# Substitutions in a minibinder against an acyl carrier protein

The target was an acyl carrier protein from Actinomycetes.

Target sequence: MANEKPSEAEILAGLAEIVEEVAGVEADEVTADKSFVDDLDIDSLSMVEIAVQAEDRFEVKIPDNELANLKTVGDAVSYVSKNA

Starting binder: QSDEEEAEELIEEYFKNAKTYSKPLKEAFEEALEIIKSPKNDVKTYSKQRRKVKKFAKEEFDKASPEQQLILMRIVRLILRMLKSLKKEALSQ

The two are predicted to dock like this:
Amino acid sequence: MANEKPSEAEILAGLAEIVEEVAGVEADEVTADKSFVDDLDIDSLSMVEIAVQAEDRFEVKIPDNELANLKTVGDAVSYVSKNA
Amino acid sequence: QSDEEEAEELIEEYFKNAKTYSKPLKEAFEEALEIIKSPKNDVKTYSKQRRKVKKFAKEEFDKASPEQQLILMRIVRLILRMLKSLKKEALSQ
């Protein structure tokens, strides 16, 4: 089986680990419907670090203007899924 | 233009144009650039500097104007990217 692209479930799990490491939010609270700012209380500088780690882990590029558009965890999963 | 050169220019621009700024933040950025220019393959140093940069940038962020906030975010992103790359290289050796 030549499945080289991570599933959305795998991307979500990886993002949850990154968010937990960076911001201290428990990984099981990091679900697709959660807003980084409004629900998880993640500040802008933590979002920058999350982006740096996500780019490395999933081998994607997240330009600054795209990062500003990723309001929810699901937005980030979708972006990584489409660009990985 | 390399990430290092871009970070240097943005750091200079930020502190030249800021009406007020955190001395510890300026020192943290200058220390980060020294580490990046002369890496010693020391994972603890990279991790410590990453935390220091984040701490002082966060403390200044809420006081900064929207324009300054954008510059700070870019500087922090470049520095964190370079420190993560050095940490990764050090761990692979």
């Amino acid at each position: 089986m030549a499945n080289e692209k991570p599933s959305e479930a795998e991307i979500l799990a990886g993002l949850a680990e990154i968010v937990e490491e960076v911001a201290g939010v428990e990984a099981d609270e990091v679900t697709a419907d959660k807003s980084f700012v409004d629900d998880l209380d993640i500040d802008s500088l933590s979002m920058v670090e999350i982006a740096v780690q996500a780019e490395d882990r999933f081998e994607v590029k997240i330009p600054d203007n795209e990062l500003a558009n990723l309001k929810t965890v699901g937005d980030a999963v979708s972006y990584v899924s489409k660009n990985a | 233009q390399s990430d290092e050169e871009e970070a240097e220019e943005l750091i200079e621009e930020y502190f030249k144009n800021a009406k007020t700024y955190s001395k510890p933040l300026k020192e943290a950025f200058e220390e980060a650039l020294e580490i990046i220019k002369s890496p010693k393959n020391d994972v603890k140093t990279y991790s410590k500097q990453r935390r220091k940069v984040k701490k002082f940038a966060k403390e200044e962020f809420d006081k900064a104007s929207p324009e300054q906030q954008l510059i700070l975010m870019r500087i922090v992103r470049l520095i964190l990217r370079m420190l993560k790359s050095l940490k990764k290289e050090a761990l692979s050796q």

All structures and binding outcomes here were predicted by computer rather than measured.

## Mutant 1

With K54R, M73A, V76L and K88R, the complex was predicted to be far weaker than the starting one, which remained the parent. In that parent, binder K54 and K88 formed salt bridges with target E49 and D56, while M73 and V76 rested on target V48 and L45. The mutant had no reliable pose, so keeping both charges was not enough, but no single substitution could be blamed.

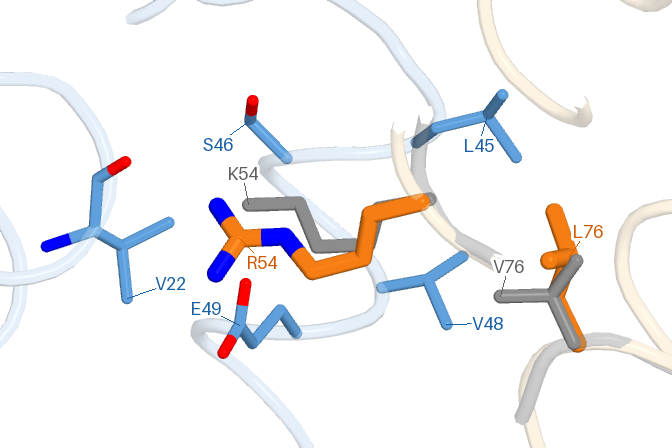
K54R and V76L, overlaid on the parent's pose near target L45, S46, V48 and E49, with old side chains gray, new ones orange and target residues blue. Throughout, dashed lines are the polar contacts of just the one model drawn; some don't hold up in repeat predictions, and the text doesn't count them.

## Mutant 2

The binder bearing L33M was expected to hold the target about as well as the parent and was not kept. Neither side chain at this helix 2 position made lasting contact with the target.

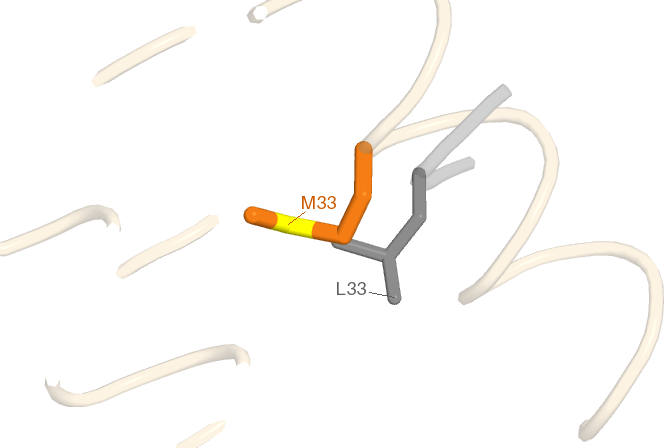
L33M, with no target residue near enough to draw.

## Mutant 3

Together, R50K, M73E, R77K and K84G looked like a wash in the prediction, and the parent stayed. Binder positions 50 and 84 gave up their salt bridges to target E49 and D56. K77 lost target E55 but kept V48, D64 and the hydrogen bond to the I62 backbone, while binder E73 stayed on V48 and added a hydrogen bond to S44. Either the lost bridges mattered little or the new bond offset them.

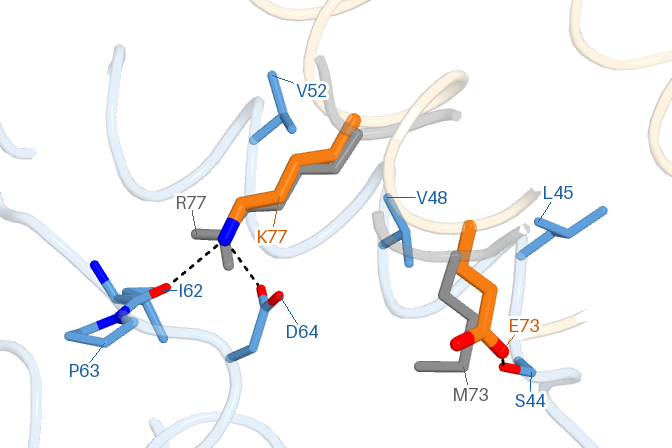
R77K and M73E among target S44, V48, I62 and D64.

## Mutant 4

For K54E, F61H, L80Y and R81A, the computed verdict was strongly detrimental, and no dependable pose emerged. Binder K54 had paired with target E49, which a glutamate might repel. F61 had covered target S44 and L45, and L80 had lain against E49 and V52, so two nonpolar side chains also became more polar. R81 had only grazed the target.

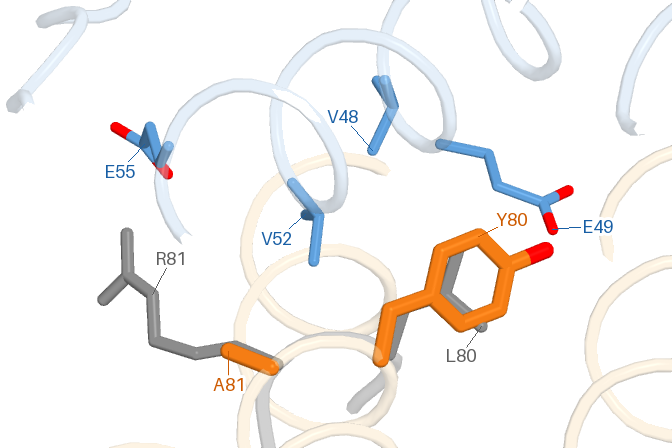
L80Y and R81A near target V48, E49, V52 and E55.

## Mutant 5

The K54M variant was predicted to bind more tightly and became the parent. On helix 3, the lysine had packed against target E49 and formed a salt bridge with it. Methionine gave up the bridge but lay against both E49 and L45, and binder K58 gained a hydrogen bond to target S46. Covering the leucine with a flexible, nonpolar chain was probably worth more than an exposed ion pair.

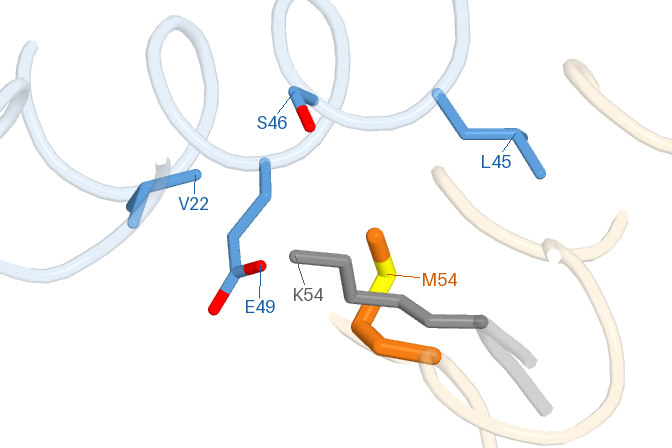
K54M beside target V22, L45, S46 and E49.

## Mutant 6

With R74K, the binder was modelled to stick about as well as the parent, which was retained. The arginine on helix 4 had bridged to target D64, whereas the shorter lysine scarcely reached it. The bridge from binder K84 to target D56 also disappeared, suggesting that neither pair contributed much.

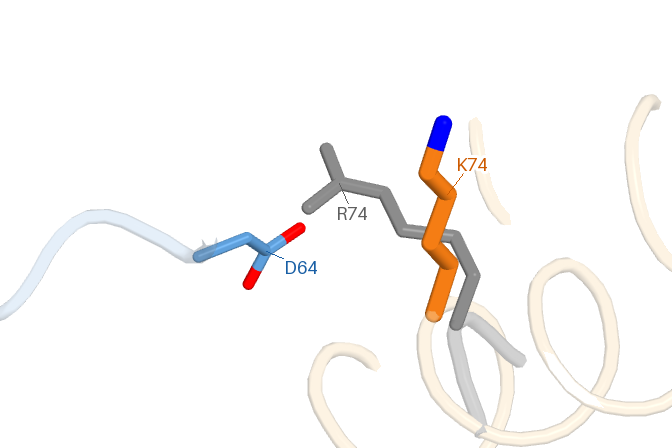
R74K and target D64.

## Mutant 7

The combination of M54I, M73V, R77H and L80G looked like a large predicted step backward, with no trustworthy pose. All four binder positions had touched the target: M54 at L45 and E49, M73 at S44 and V48, L80 at E49 and V52, and R77 at V48, E55, I62 and D64. Every replacement was shorter, so the binder plausibly lost reach across much of the site.

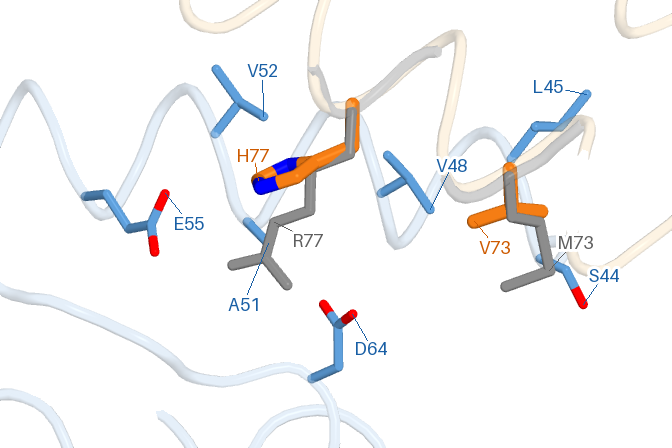
R77H and M73V, overlaid on the parent's pose near target S44, V48, E55 and D64.

## Mutant 8

R81F was computed to be detrimental and was dropped. On helix 4, both arginine and phenylalanine merely brushed target V52, so the contacts did not explain the loss. Removing a positive charge near an acidic surface was one possible cause.

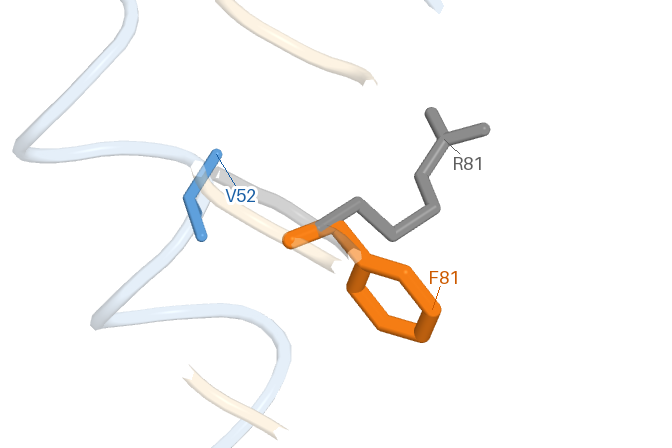
R81F beside target V52.

## Mutant 9

The complex carrying K58N, L80Y and K88S was predicted to be much weaker than the parent's and had no credible pose. Binder K58 had touched target L45 and hydrogen-bonded to S46, and K88 had paired with D56. Short, neutral replacements might have missed those partners, and tyrosine might have crowded target E49 and V52, but the effects could not be separated.

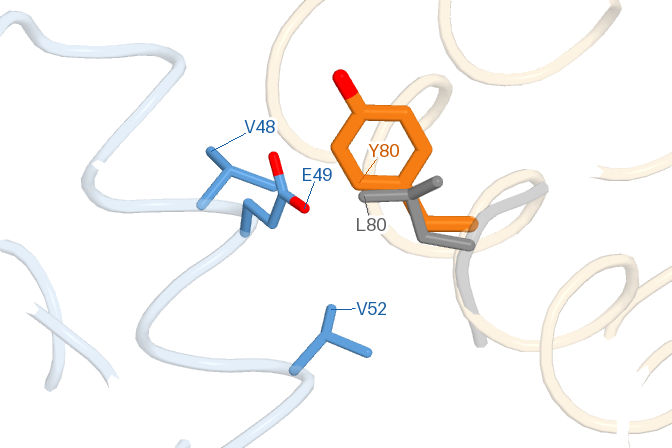
L80Y near target V48, E49 and V52.

## Mutant 10

The binder bearing A7L, K48D and V76I was expected to bind about as well as the parent and was not adopted. Binder positions 7 and 48 made no persistent target contact. I76 sat on target L45 as valine had, and binder R81 settled against V52. Position 76 apparently had room for a slightly larger β-branched side chain.

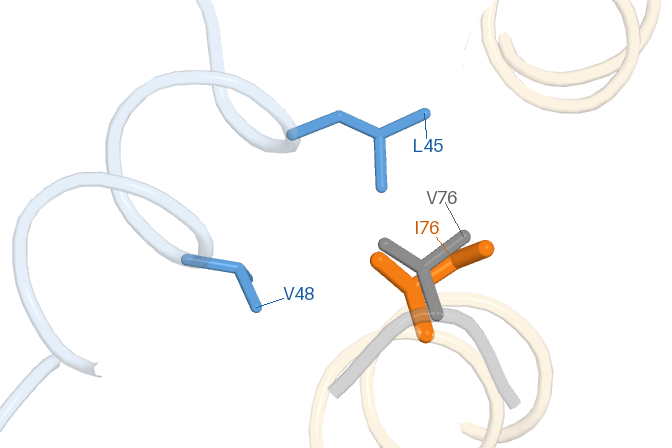
V76I beside target L45 and V48.

## Mutant 11

A57G, F61Y, L80Q and K88E together looked like a major setback in the model. Binder Y61 still covered target S44 and L45, and position 57 remained marginal. However, Q80 lost the leucine's packing on target V52 and hardly met E49, while E88 lost the bridge to D56, whose charge it now shared. Those two substitutions were the likelier culprits, though neither was isolated.

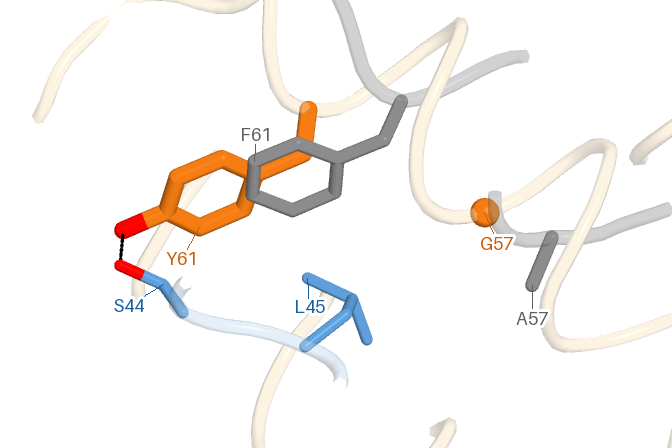
F61Y and A57G beside target S44 and L45.

## Mutant 12

For M54R, A57K, K58R and K84N, the prediction was sharply unfavorable, and the pose could not be trusted. Binder M54 and K58 had packed against target L45, with A57 just at its edge, so three long, charged side chains may have crowded that leucine. Binder K84 had paired with target D56, but losing that pair had been tolerated before.

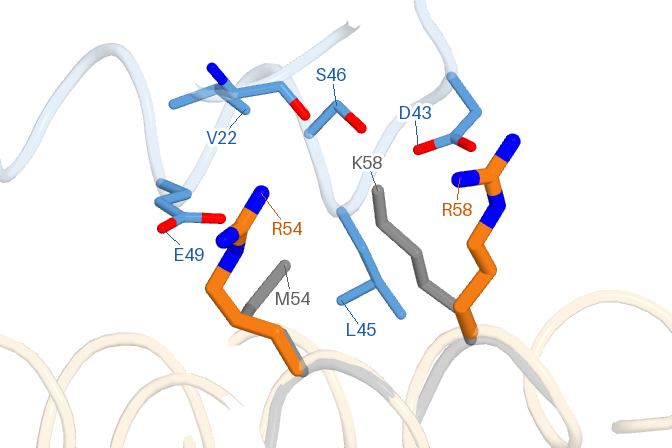
M54R and K58R, overlaid on the parent's pose near target D43, L45, S46 and E49.

## Mutant 13

The R77N variant was predicted to bind less tightly than the parent. Asparagine still touched target V48 but lost the salt bridges to E55 and D64 and the hydrogen bond to the I62 backbone. Since lysine had preserved most of that network in mutant 3, this helix 4 position seemed to need both length and positive charge.

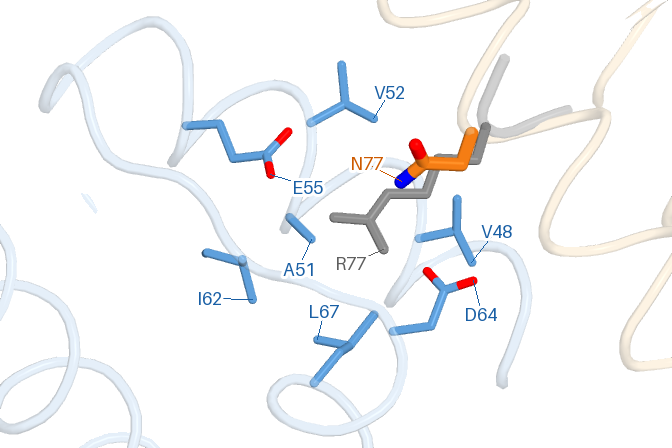
R77N among target V48, E55, I62 and D64.

## Mutant 14

With Q1S, Y21K, F61H and R77L, the binder was expected to hold on less well than the parent. Binder loop positions 1 and 21 had no regular target contact. H61 kept target L45 but lost S44, and L77 kept only V48. Binder R81 picked up a hydrogen bond to the target's I62 backbone, apparently too little to make up the difference.

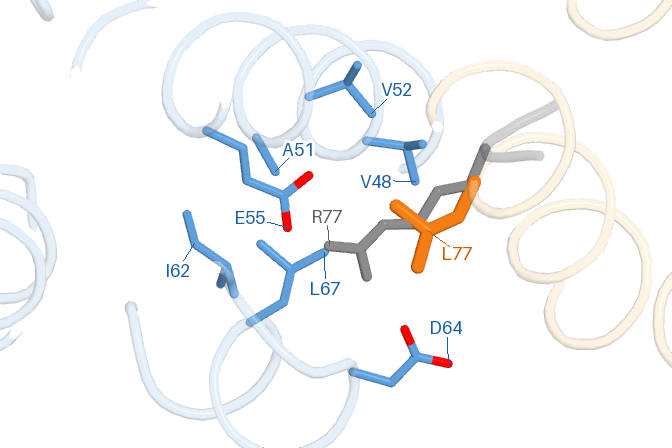
R77L among target V48, E55, I62 and D64.

## Mutant 15

P24D, E27D, V43A and K84D looked like a predicted improvement, and this mutant became the parent. Binder positions 24, 27 and 43 made no stable target contact. D84 lost the lysine's packing and salt bridge with target D56 and only skimmed V52, while binder R50 gained packing on E49. The contacts offered no clear explanation, but the bridge at 84 again seemed dispensable.

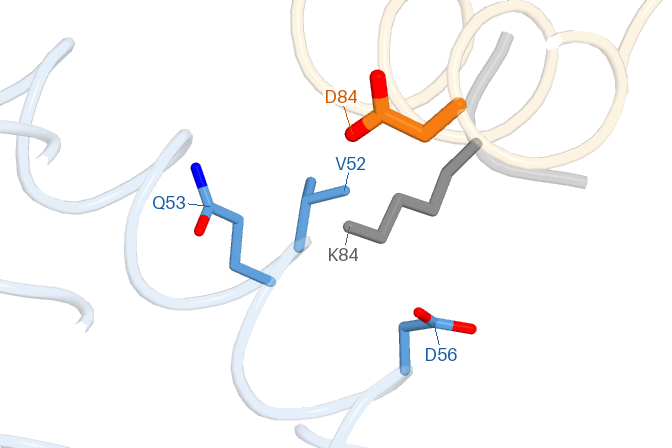
K84D near target V52, Q53 and D56.

## Mutant 16

For K44E, M73E and D84L, the computed verdict was beneficial, and all three passed into the new parent. Binder L84 packed against target V52, Q53 and D56, where aspartate had barely reached the surface. Binder E73 kept V48 but lost S44, and E44 made no steady contact. Elsewhere, binder K58 gained a bridge to target D43 and K88 packed on D56, while R50 lost its packing on E49 and R74 its bridge to D64. The leucine's broader coverage was the most plausible source of the gain, though it was not tested alone.

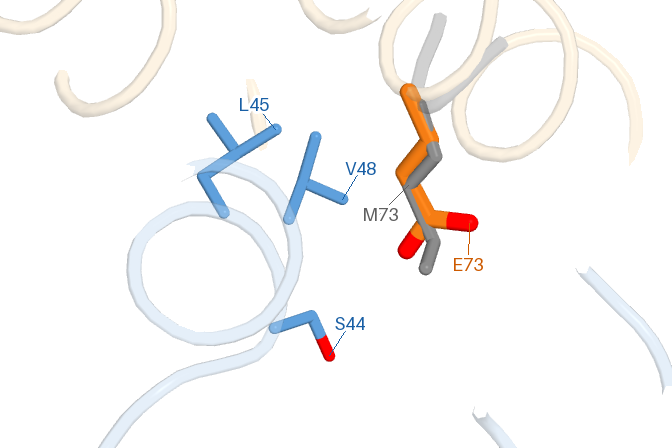
M73E beside target S44, L45 and V48.

## Mutant 17

The E73D complex was predicted to be far weaker than the parent's. Binder D73 still touched target V48 and gained a hydrogen bond to S44. Binder R74 recovered its bridge to target D64, while K58 lost its own to D43. These exchanges hardly accounted for so large a drop. Methionine and glutamate both reach farther, so aspartate may have held its charge awkwardly close to V48, and it also suits a helix less well.

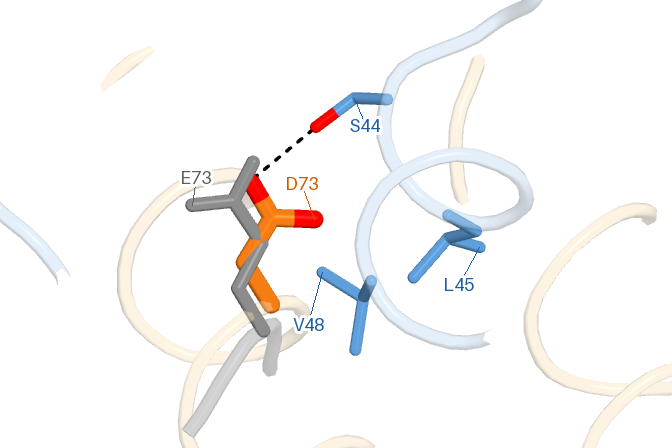
E73D beside target S44, L45 and V48.

## Mutant 18

The binder bearing E5K, Y14L, E67K and R77L was expected to stick much worse than the parent. Binder positions 5, 14 and 67 had no sustained target contact. L77 again kept target V48 but lost E55, D64 and the I62 backbone. On helix 3, binder K58 let go of target D43 and S46, and F61 of S44. Losing the arginine probably contributed, although the other substitutions could have disturbed the fold.

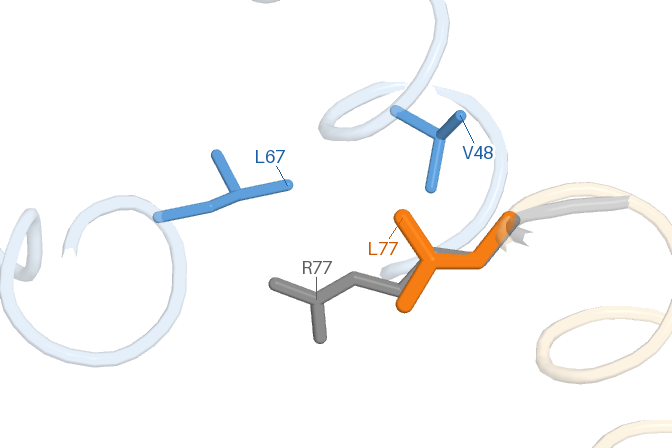
R77L near target V48 and L67, with the parent overlaid on the mutant's pose.

## The final design and what the target favors

Mutant 16 was the best design, with a confidently modelled interface and far stronger predicted binding than the start. It carried P24D, E27D, V43A, K44E, K54M, M73E and K84L.

Final binder: QSDEEEAEELIEEYFKNAKTYSKDLKDAFEEALEIIKSPKNDAETYSKQRRKVMKFAKEEFDKASPEQQLILERIVRLILRMLLSLKKEALSQ

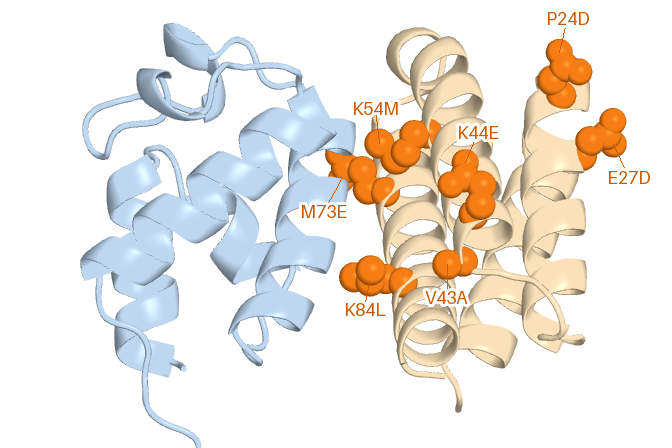
The final complex, with the target pale blue, the binder pale orange and side chains that differ from the start as orange spheres.

The predictions favor a binder whose helices 3 and 4 cover the target's L45, V48 and V52 with nonpolar atoms. Around L45, that means methionine at 54, phenylalanine at 61 and valine or isoleucine at 76. Over V52, it means leucine at 80 and probably at 84. Only K54M was shown to help on its own. Every replacement of L80 fared badly, though always alongside other substitutions.

Binder position 77 needs a long, positive side chain to reach target D64 and the I62 backbone, with arginine also reaching E55. Position 73 accepts methionine or glutamate against V48. Binder K58 and K88, facing target D43 and D56, and R81 nearby seem worth keeping, whereas the salt bridges from 54, 74 and 84 appear expendable.

The predictions argue against aspartate at 73, neutral residues at 77, phenylalanine at 81 and, less certainly, glycine or polar residues at 80. Acidic as this target is, they favor positive charge where it has a well-placed partner and nonpolar packing over the exposed leucine and valines.